How does a binder grip a surface where greasy side chains sit among charged and polar ones? This site on an HPP family protein from Pseudonocardia acaciae mixes leucines and valine with aspartate, arginine, glutamate and threonines. Covering hydrocarbon is generally favorable, but any polar group that loses its water needs a new partner.

The target sequence: MTVRVGDVMTAPVLTTTPRTEAADAALVIGLREITALPVLDDGRLVGMFTEADLLRCQRAAGRSDLLVEDVMVPVALVTTPGCDPAELAQVMRRRQVWTVPVLENGRLVGIITGNDLRARSDHPRVGTNRIAFGQ

The starting nanobody, numbered sequentially rather than by an antibody scheme: QVQLVETGGGLVQAGGSLRLSCAASGNISTIRNMGWFRQAPGKQRELVAAIKLDGKPSYADSVKGRFTISRDNTKGSVYLQMNSLKPEDTAVYYCAAHAVDSLGRSSGYWGRGTQVTVSS

Predicted starting complex, target first:
């Protein structure tokens, strides 16, 4: 196998912090058409932030002034640049995880999604297919 | 470090047009993607249109063919031409920008919003 996770991952990775306002982090997700932001605190990966989690938390809390740390979820799965993308895709399906941070020597070096592991989509959508995550 | 100010909102009859403008100030050389979001009462804020630094646009399905986004990188401005307006386009429209500094750190910036009201 000549293709590795490092060859298909998104890098450099966009990140956020626990103290960032969740609305500002969601702006980055929307404008860059990405699915999630890794959350770093003093260089350490401490969580993942998604717009779907923000919408859920806003409904539950009844407010819109949340911080990333109020919304972020634990990191469920990590990978490395040398990993086989096909094997990673199988693990992601079994665990139902669609966004995976890529670590090298404990350092975040990328992010990989189910879309990165399929044939690359050249038509990112700004619209409807990704908007309704408020369950 | 970046401030965004929207203008051009207002009241318009269904079928009419409006042009929104957004002026950036501050560290405008750090701005990468820009866009417009909207939020109607009781609804979630949604992305309407985005435009990359190279000028490549993208649109929500609900506005394709009716809205056109453009930008002027020299001024740090972004524009939204809204044609064939419908009552369901009524919302507060927010200008947004993603900026990256020389150390690679990302920041997001919002304008304060401008009201668009489309009467039937």
């Amino acid at each position: 196998m000549t293709v590795r996770v490092g060859d298909v991952m998104t890098a450099p990775v966009l990140t956020t912090t626990p103290r960032t306002e969740a609305a500002d982090a969601a702006l980055v997700i929307g404008l860059r058409e990405i699915t999630a932001l890794p959350v770093l605190d003093d260089g350490r990966l401490v969580g993942m932030f998604t717009e779907a989690d923000l919408l859920r938390c806003q409904r539950a809390a009844g407010r819109s002034d949340l911080l990333v740390e109020d919304v972020m979820v634990p990191v469920a799965l990590v990978t490395t640049p040398g990993c086989d993308p096909a094997e990673l895709a199988q693990v992601m399906r079994r665990r139902q995880v669609w966004t995976v941070p890529v670590l090298e020597n404990g350092r975040l070096v990328g992010i990989i999604t189910g879309n990165d592991l399929r044939a690359r989509s050249d038509h990112p959508r700004v619209g409807t297919n990704r908007i309704a995550f408020g369950q | 470090q970046v401030q965004l100010v929207e203008t051009g909102g207002g009241l318009v009859q269904a079928g009419g047009s409006l042009r929104l403008s957004c002026a950036a100030s501050g560290n405008i050389s750090t701005i990468r993607n820009m866009g417009w979001f909207r939020q109607a009462p009781g609804k979630q804020r949604e992305l309407v249109a985005a435009i990359k630094l190279d000028g490549k646009p993208s649109y929500a399905d609900s506005v394709k063919g009716r809205f056109t986004i453009s930008r002027d990188n020299t001024k740090g401005s972004v524009y939204l031409q809204m044609n064939s307006l419908k009552p369901e386009d009524t919302a507060v429209y927010y200008c947004a920008a993603h900026a990256v500094d020389s150390l690679g750190r990302s920041s997001g910036y919002w304008g304060r919003g401008t009201q668009v009201t489309v009467s039937s």

All structures and outcomes here were computed, and none was measured in the lab. A script made each variant by swapping binder residues in the template, the best design so far.

The first variant changed S to T at position 58 in CDR2 and G to L at position 108 in CDR3. The starting nanobody could not be placed reliably on the target, so neither original residue had known contacts. Predicted binding was weaker. The variant's placement was also uncertain, leaving no structural explanation.

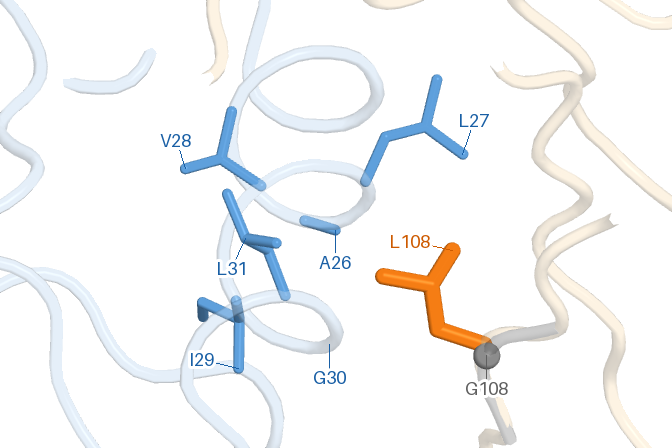
G to L at position 108 near target L27, V28 and L31, with the old residue gray, the new one orange and the target's residues blue. Each close-up shows one of several predicted models, with close polar atoms joined by dashes; a bond that most other predictions lack is treated as absent in the text.

Next came three CDR3 swaps, again at positions without known partners: A to Y at position 96, A to V at position 97 and Y to A at position 109. This variant ranked lower, and it offered no dependable contacts to say why.

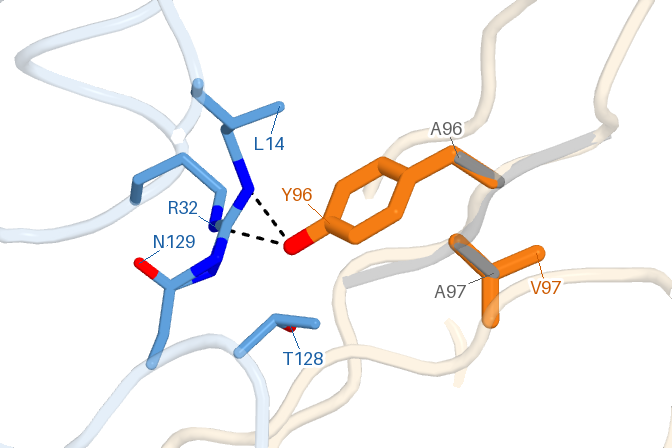
A to Y at position 96 and A to V at position 97, with target L14 and R32.

Still on the starting template, K to D at position 52 in CDR2 and R to Y at position 105 in CDR3 replaced two positive residues whose contacts were unknown. The result was a poorer predicted binder, its position on the target unresolved.

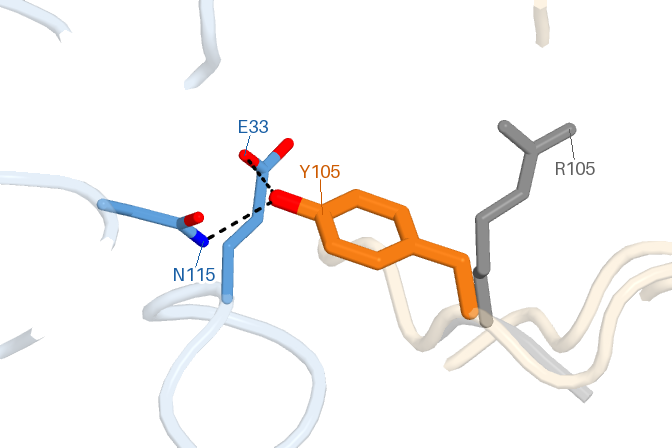
R to Y at position 105, with target E33 and N115.

G to F at position 35 added a ring to CDR1, while A to G at position 50 took a methyl group from CDR2. Neither old residue had an assigned partner. The pair was predicted to be harmful, for reasons the uncertain structure could not reveal.

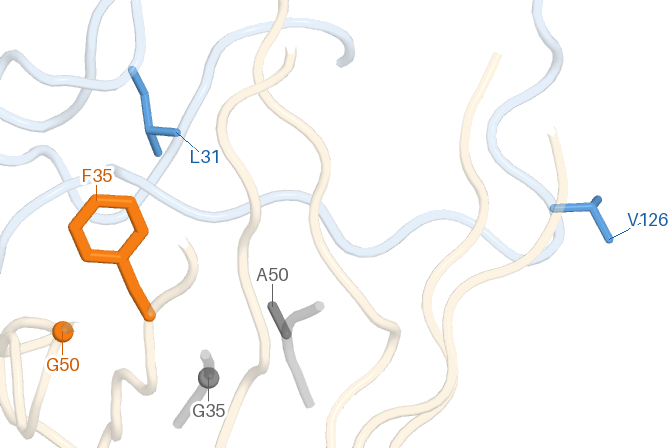
G to F at position 35 and A to G at position 50, with target L31 and V126.

A to V at position 50 and G to N at position 108 enlarged two small residues of the same unplaced template. Predicted binding weakened, and no trustworthy arrangement emerged.

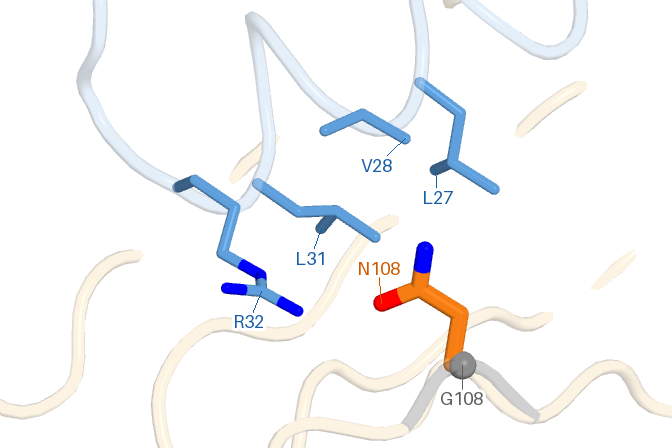
G to N at position 108, with target L27, V28, L31 and R32.

Another variant of the starting design combined K to D at position 52, S to T at position 107 and Y to F at position 109. It ranked higher and became the template, with an interface that could now be read. In CDR3, T107 grazed target D24 and V28, and F109 brushed target L27, while binder D52 had no consistent partner. Adding a methyl group and removing a hydroxyl may have suited the helix's nonpolar face, but these contacts were light, and no single swap could take the credit.

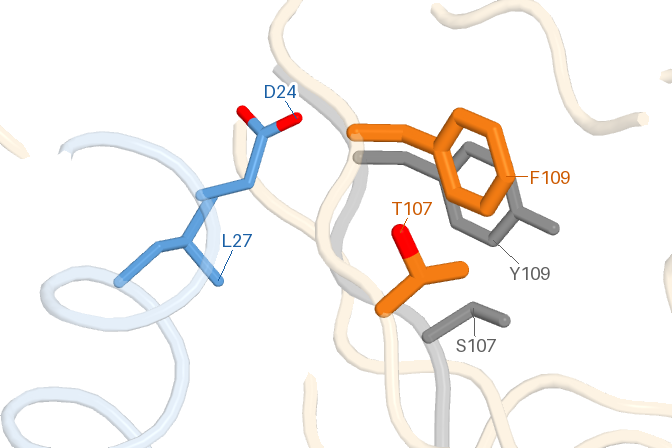
S to T at position 107 and Y to F at position 109, with target D24 and L27.

In this template, binder S58 hydrogen-bonded to target E33, and binder G108 lightly touched target D24 and L27. Changing S to N at position 58 and G to L at position 108 was predicted to destabilize the complex. The binder no longer had a reliable placement, perhaps because the hydrogen bond was disturbed or leucine crowded the helix.

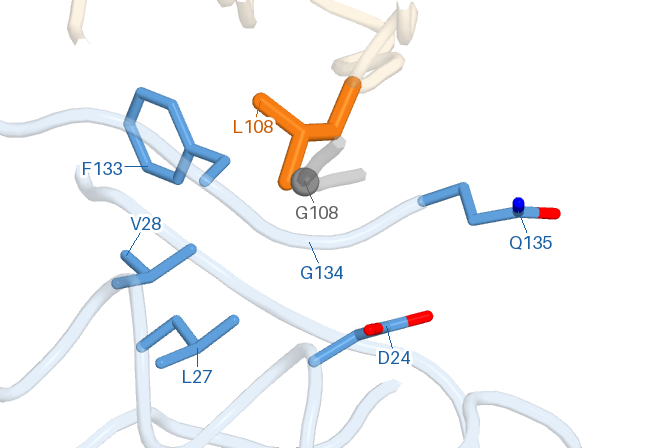
G to L at position 108, with target D24, L27 and V28.

Three bulky residues then went in together: G to W at position 35, A to M at position 97 and T to M at position 107. The glycine had skimmed target L31, the alanine L27 and L31, and the threonine D24 and V28. Predicted binding was far weaker, with no clear docking arrangement. Light contact may not have meant spare room.

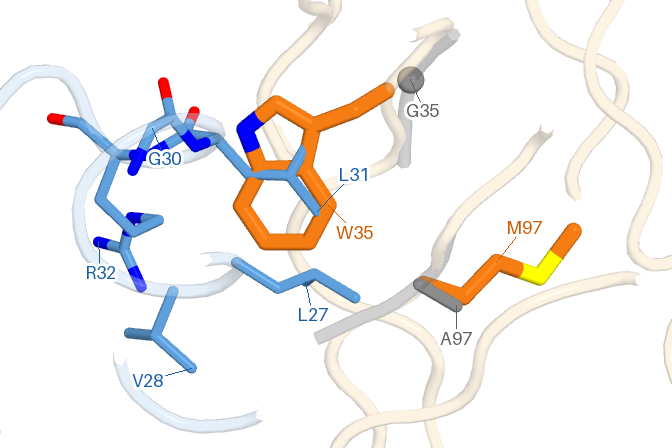
G to W at position 35 and A to M at position 97, with target L27, V28 and L31.

K to T at position 56 in CDR2 and R to Y at position 105 replaced two residues that had no lasting contact with the target. This was a far better predicted binder, and both swaps entered the template. Y105 lay against target T15, T17 and L40, and neighboring binder S106 gained a backbone hydrogen bond to target T16. Binder T56 found no steady partner, and a salt bridge between binder R45 and target E51 disappeared. The ring plausibly anchored CDR3 along the threonine-rich loop, although it was not tested alone. Context seemed to matter, since the same tyrosine had appeared in an earlier losing pair.

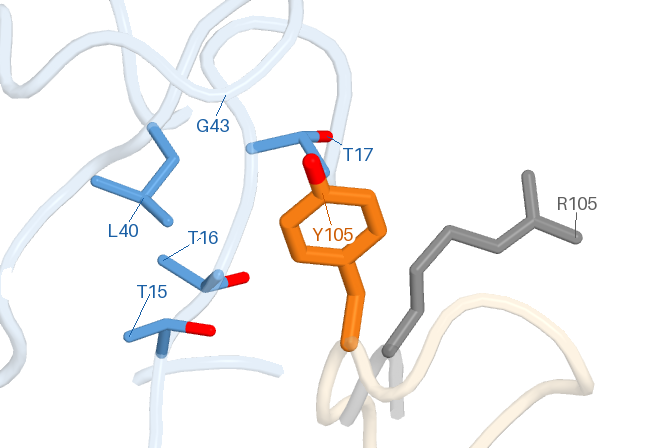
R to Y at position 105, with target T15, T16, T17 and L40.

Binder H98 rested against target L14, V28 and R32 and hydrogen-bonded to that arginine, while binder G108 grazed target D24, L27 and V28. With H to Y at position 98 and G to K at position 108, the design ranked far lower and could not be confidently positioned. Tyrosine may have missed histidine's hydrogen-bond geometry, or lysine may not have fitted beside the helix.

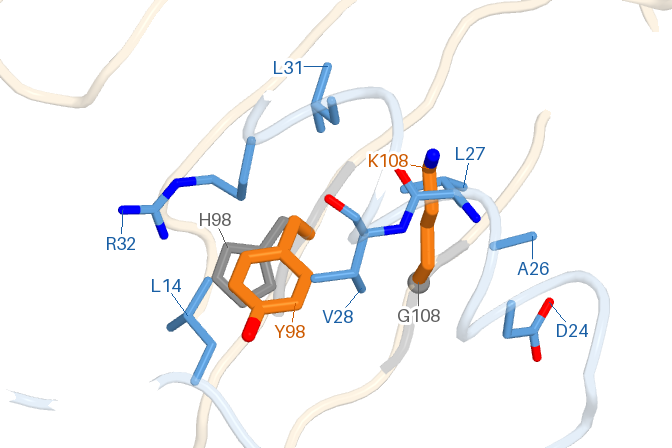
H to Y at position 98 and G to K at position 108, with target L14, D24, V28 and R32.

The next variant carried G to V at position 35, S to N at position 58 and G to N at position 108. Both glycines had sat lightly against the target helix, and the serine had bonded to target E33. The combination was predicted to be very harmful. No dependable contacts remained, though crowding or lost glycine flexibility was a possible cause.

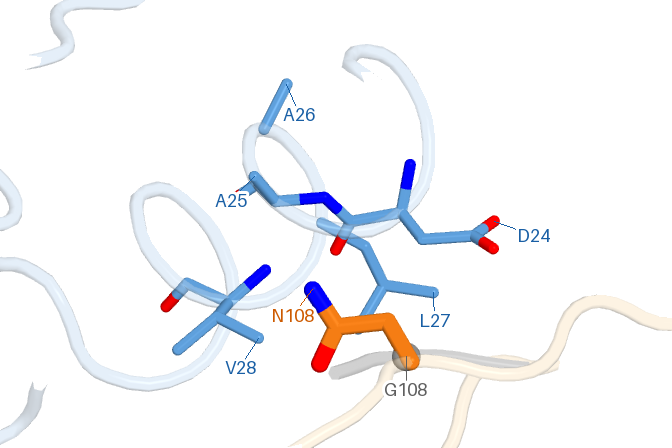
G to N at position 108, with target D24, L27 and V28.

A to F at position 50, G to H at position 108 and F to Y at position 109 altered an alanine nestled against target L31 and two residues that brushed target L27. Predicted binding became much weaker and the placement uncertain. The added rings may have been too large for spaces that had held alanine and glycine.

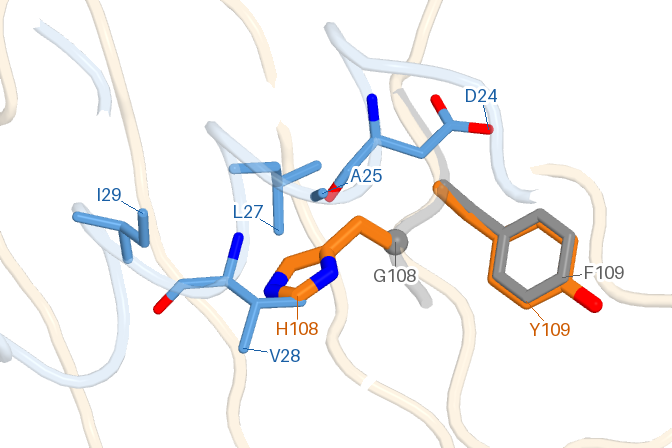
G to H at position 108 and F to Y at position 109, with target D24, L27 and V28.

A to K at position 50, H to Q at position 98 and Y to G at position 105 changed the residues that met target L31, R32 and the threonine-rich loop, respectively. The variant was a far poorer predicted binder. K50 kept contact with target L31 and formed a salt bridge with target E33. Q98 pressed against target V28, L31 and R32 but lacked histidine's hydrogen bond. G105 made no stable contact, and the bond from binder S106 to target T16 vanished. The new salt bridge apparently could not repay those losses.

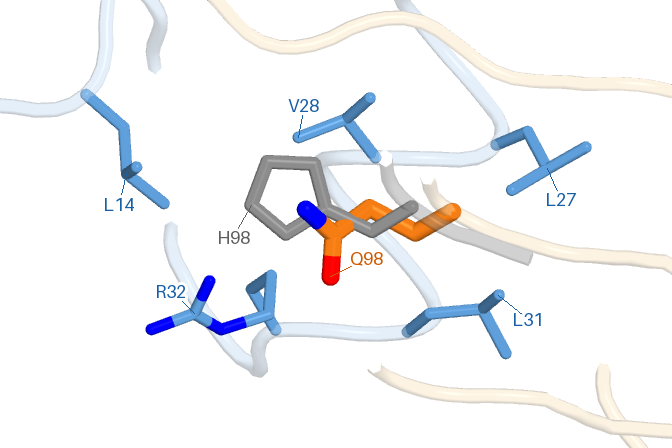
H to Q at position 98, with target L14, V28, L31 and R32.

M to L at position 34 in CDR1 was paired with Y to T at position 105. The methionine had only just reached target L31, whereas the tyrosine had covered target T15, T17 and L40. These swaps were predicted to destabilize the complex greatly. L34 kept the glancing contact and T105 leaned on target T16 and T17, but binder A50 lost its packing against target L31, and binder S106 its bond to target T16. Threonine may have been too small to stand in for the ring.

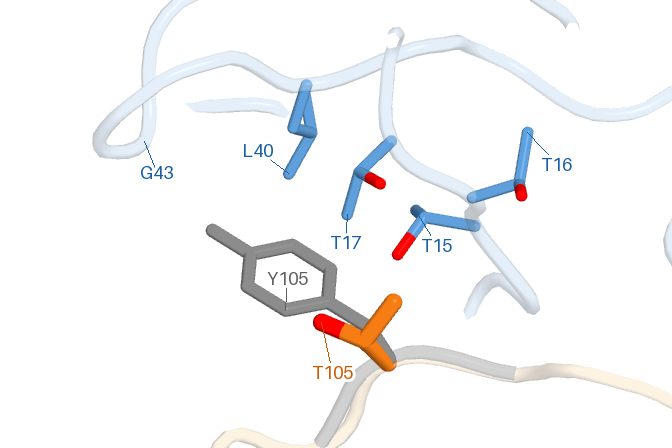
Y to T at position 105, with target T15, T16, T17 and L40.

Binder N33 lay against target L31 and R32, while binder G35 and F109 skimmed target L31 and L27, respectively. A variant with N to V at position 33, G to D at position 35 and F to D at position 109 ranked far lower. It had no convincing placement, possibly because carboxylates are costly to bury beside leucines.

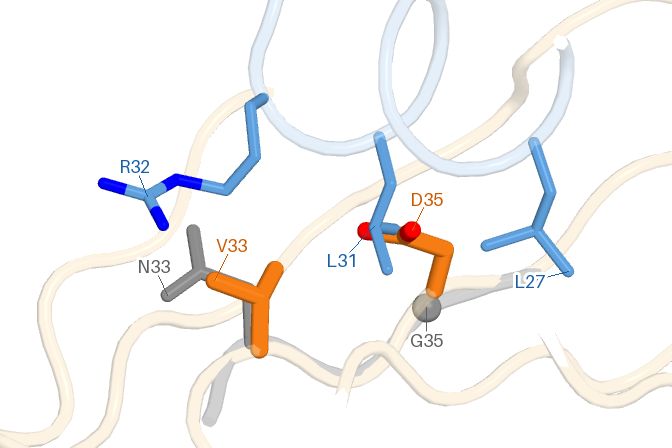
N to V at position 33 and G to D at position 35, with target L27, L31 and R32.

Y to R at position 105 and T to S at position 107 restored two starting residues. The tyrosine had rested on the target's loop and L40, and the threonine had grazed target T20, D24 and V28. Predicted binding was far weaker. Neither restored residue held a steady contact, and although binder L47 gained packing against target G30, binder S106 lost its hydrogen bonds to target T15 and T16 and its contact with V28. This stretch of CDR3 seemed to engage as a unit.

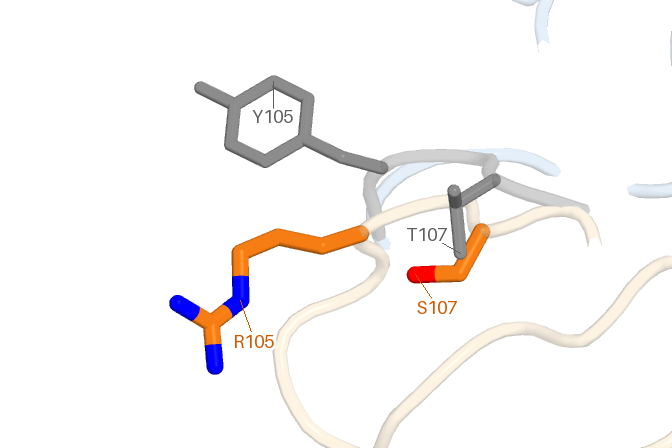
Y to R at position 105 and T to S at position 107 on the binder.

The best design overall was the template carrying D52, T56, Y105, T107 and F109: QVQLVETGGGLVQAGGSLRLSCAASGNISTIRNMGWFRQAPGKQRELVAAIDLDGTPSYADSVKGRFTISRDNTKGSVYLQMNSLKPEDTAVYYCAAHAVDSLGYSTGFWGRGTQVTVSS

It ranked far higher than the start, and its interface was predicted with moderate confidence.

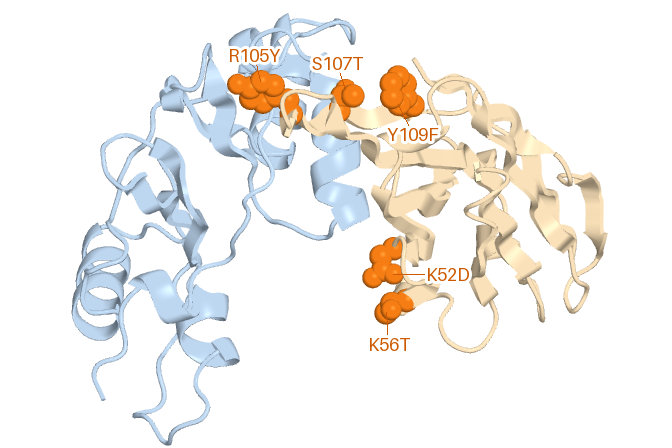
The whole final complex, with the target pale blue, the binder pale orange and side chains that differ from the start as orange spheres.

The predictions favored a binder that covered the target's helical leucines with largely nonpolar side chains. Framework F37 and W110 joined CDR3 A96 around target L27, while binder N33, F37, L47 and A50 surrounded target L31, and binder Q44 reached target L55. Hydrogen-bonding side chains served the polar rim: binder S58 paired with target E33, H98 with target R32, and W110 with the backbone of target A23.

At the threonine-rich loop, the predictions favored tyrosine at binder position 105, with the S106 backbone bonded to target T15 and T16. Every variant that removed this ring lost the T16 bond and ranked far lower. Also disfavored were variants that enlarged binder G35 or G108, replaced A50, S58 or H98, or put negative charge beside the target's leucines. Since swaps always came in groups, these preferences remained inferences, but they pointed to small residues close against the helix, hydrogen bonds around it and an aromatic ring on the loop.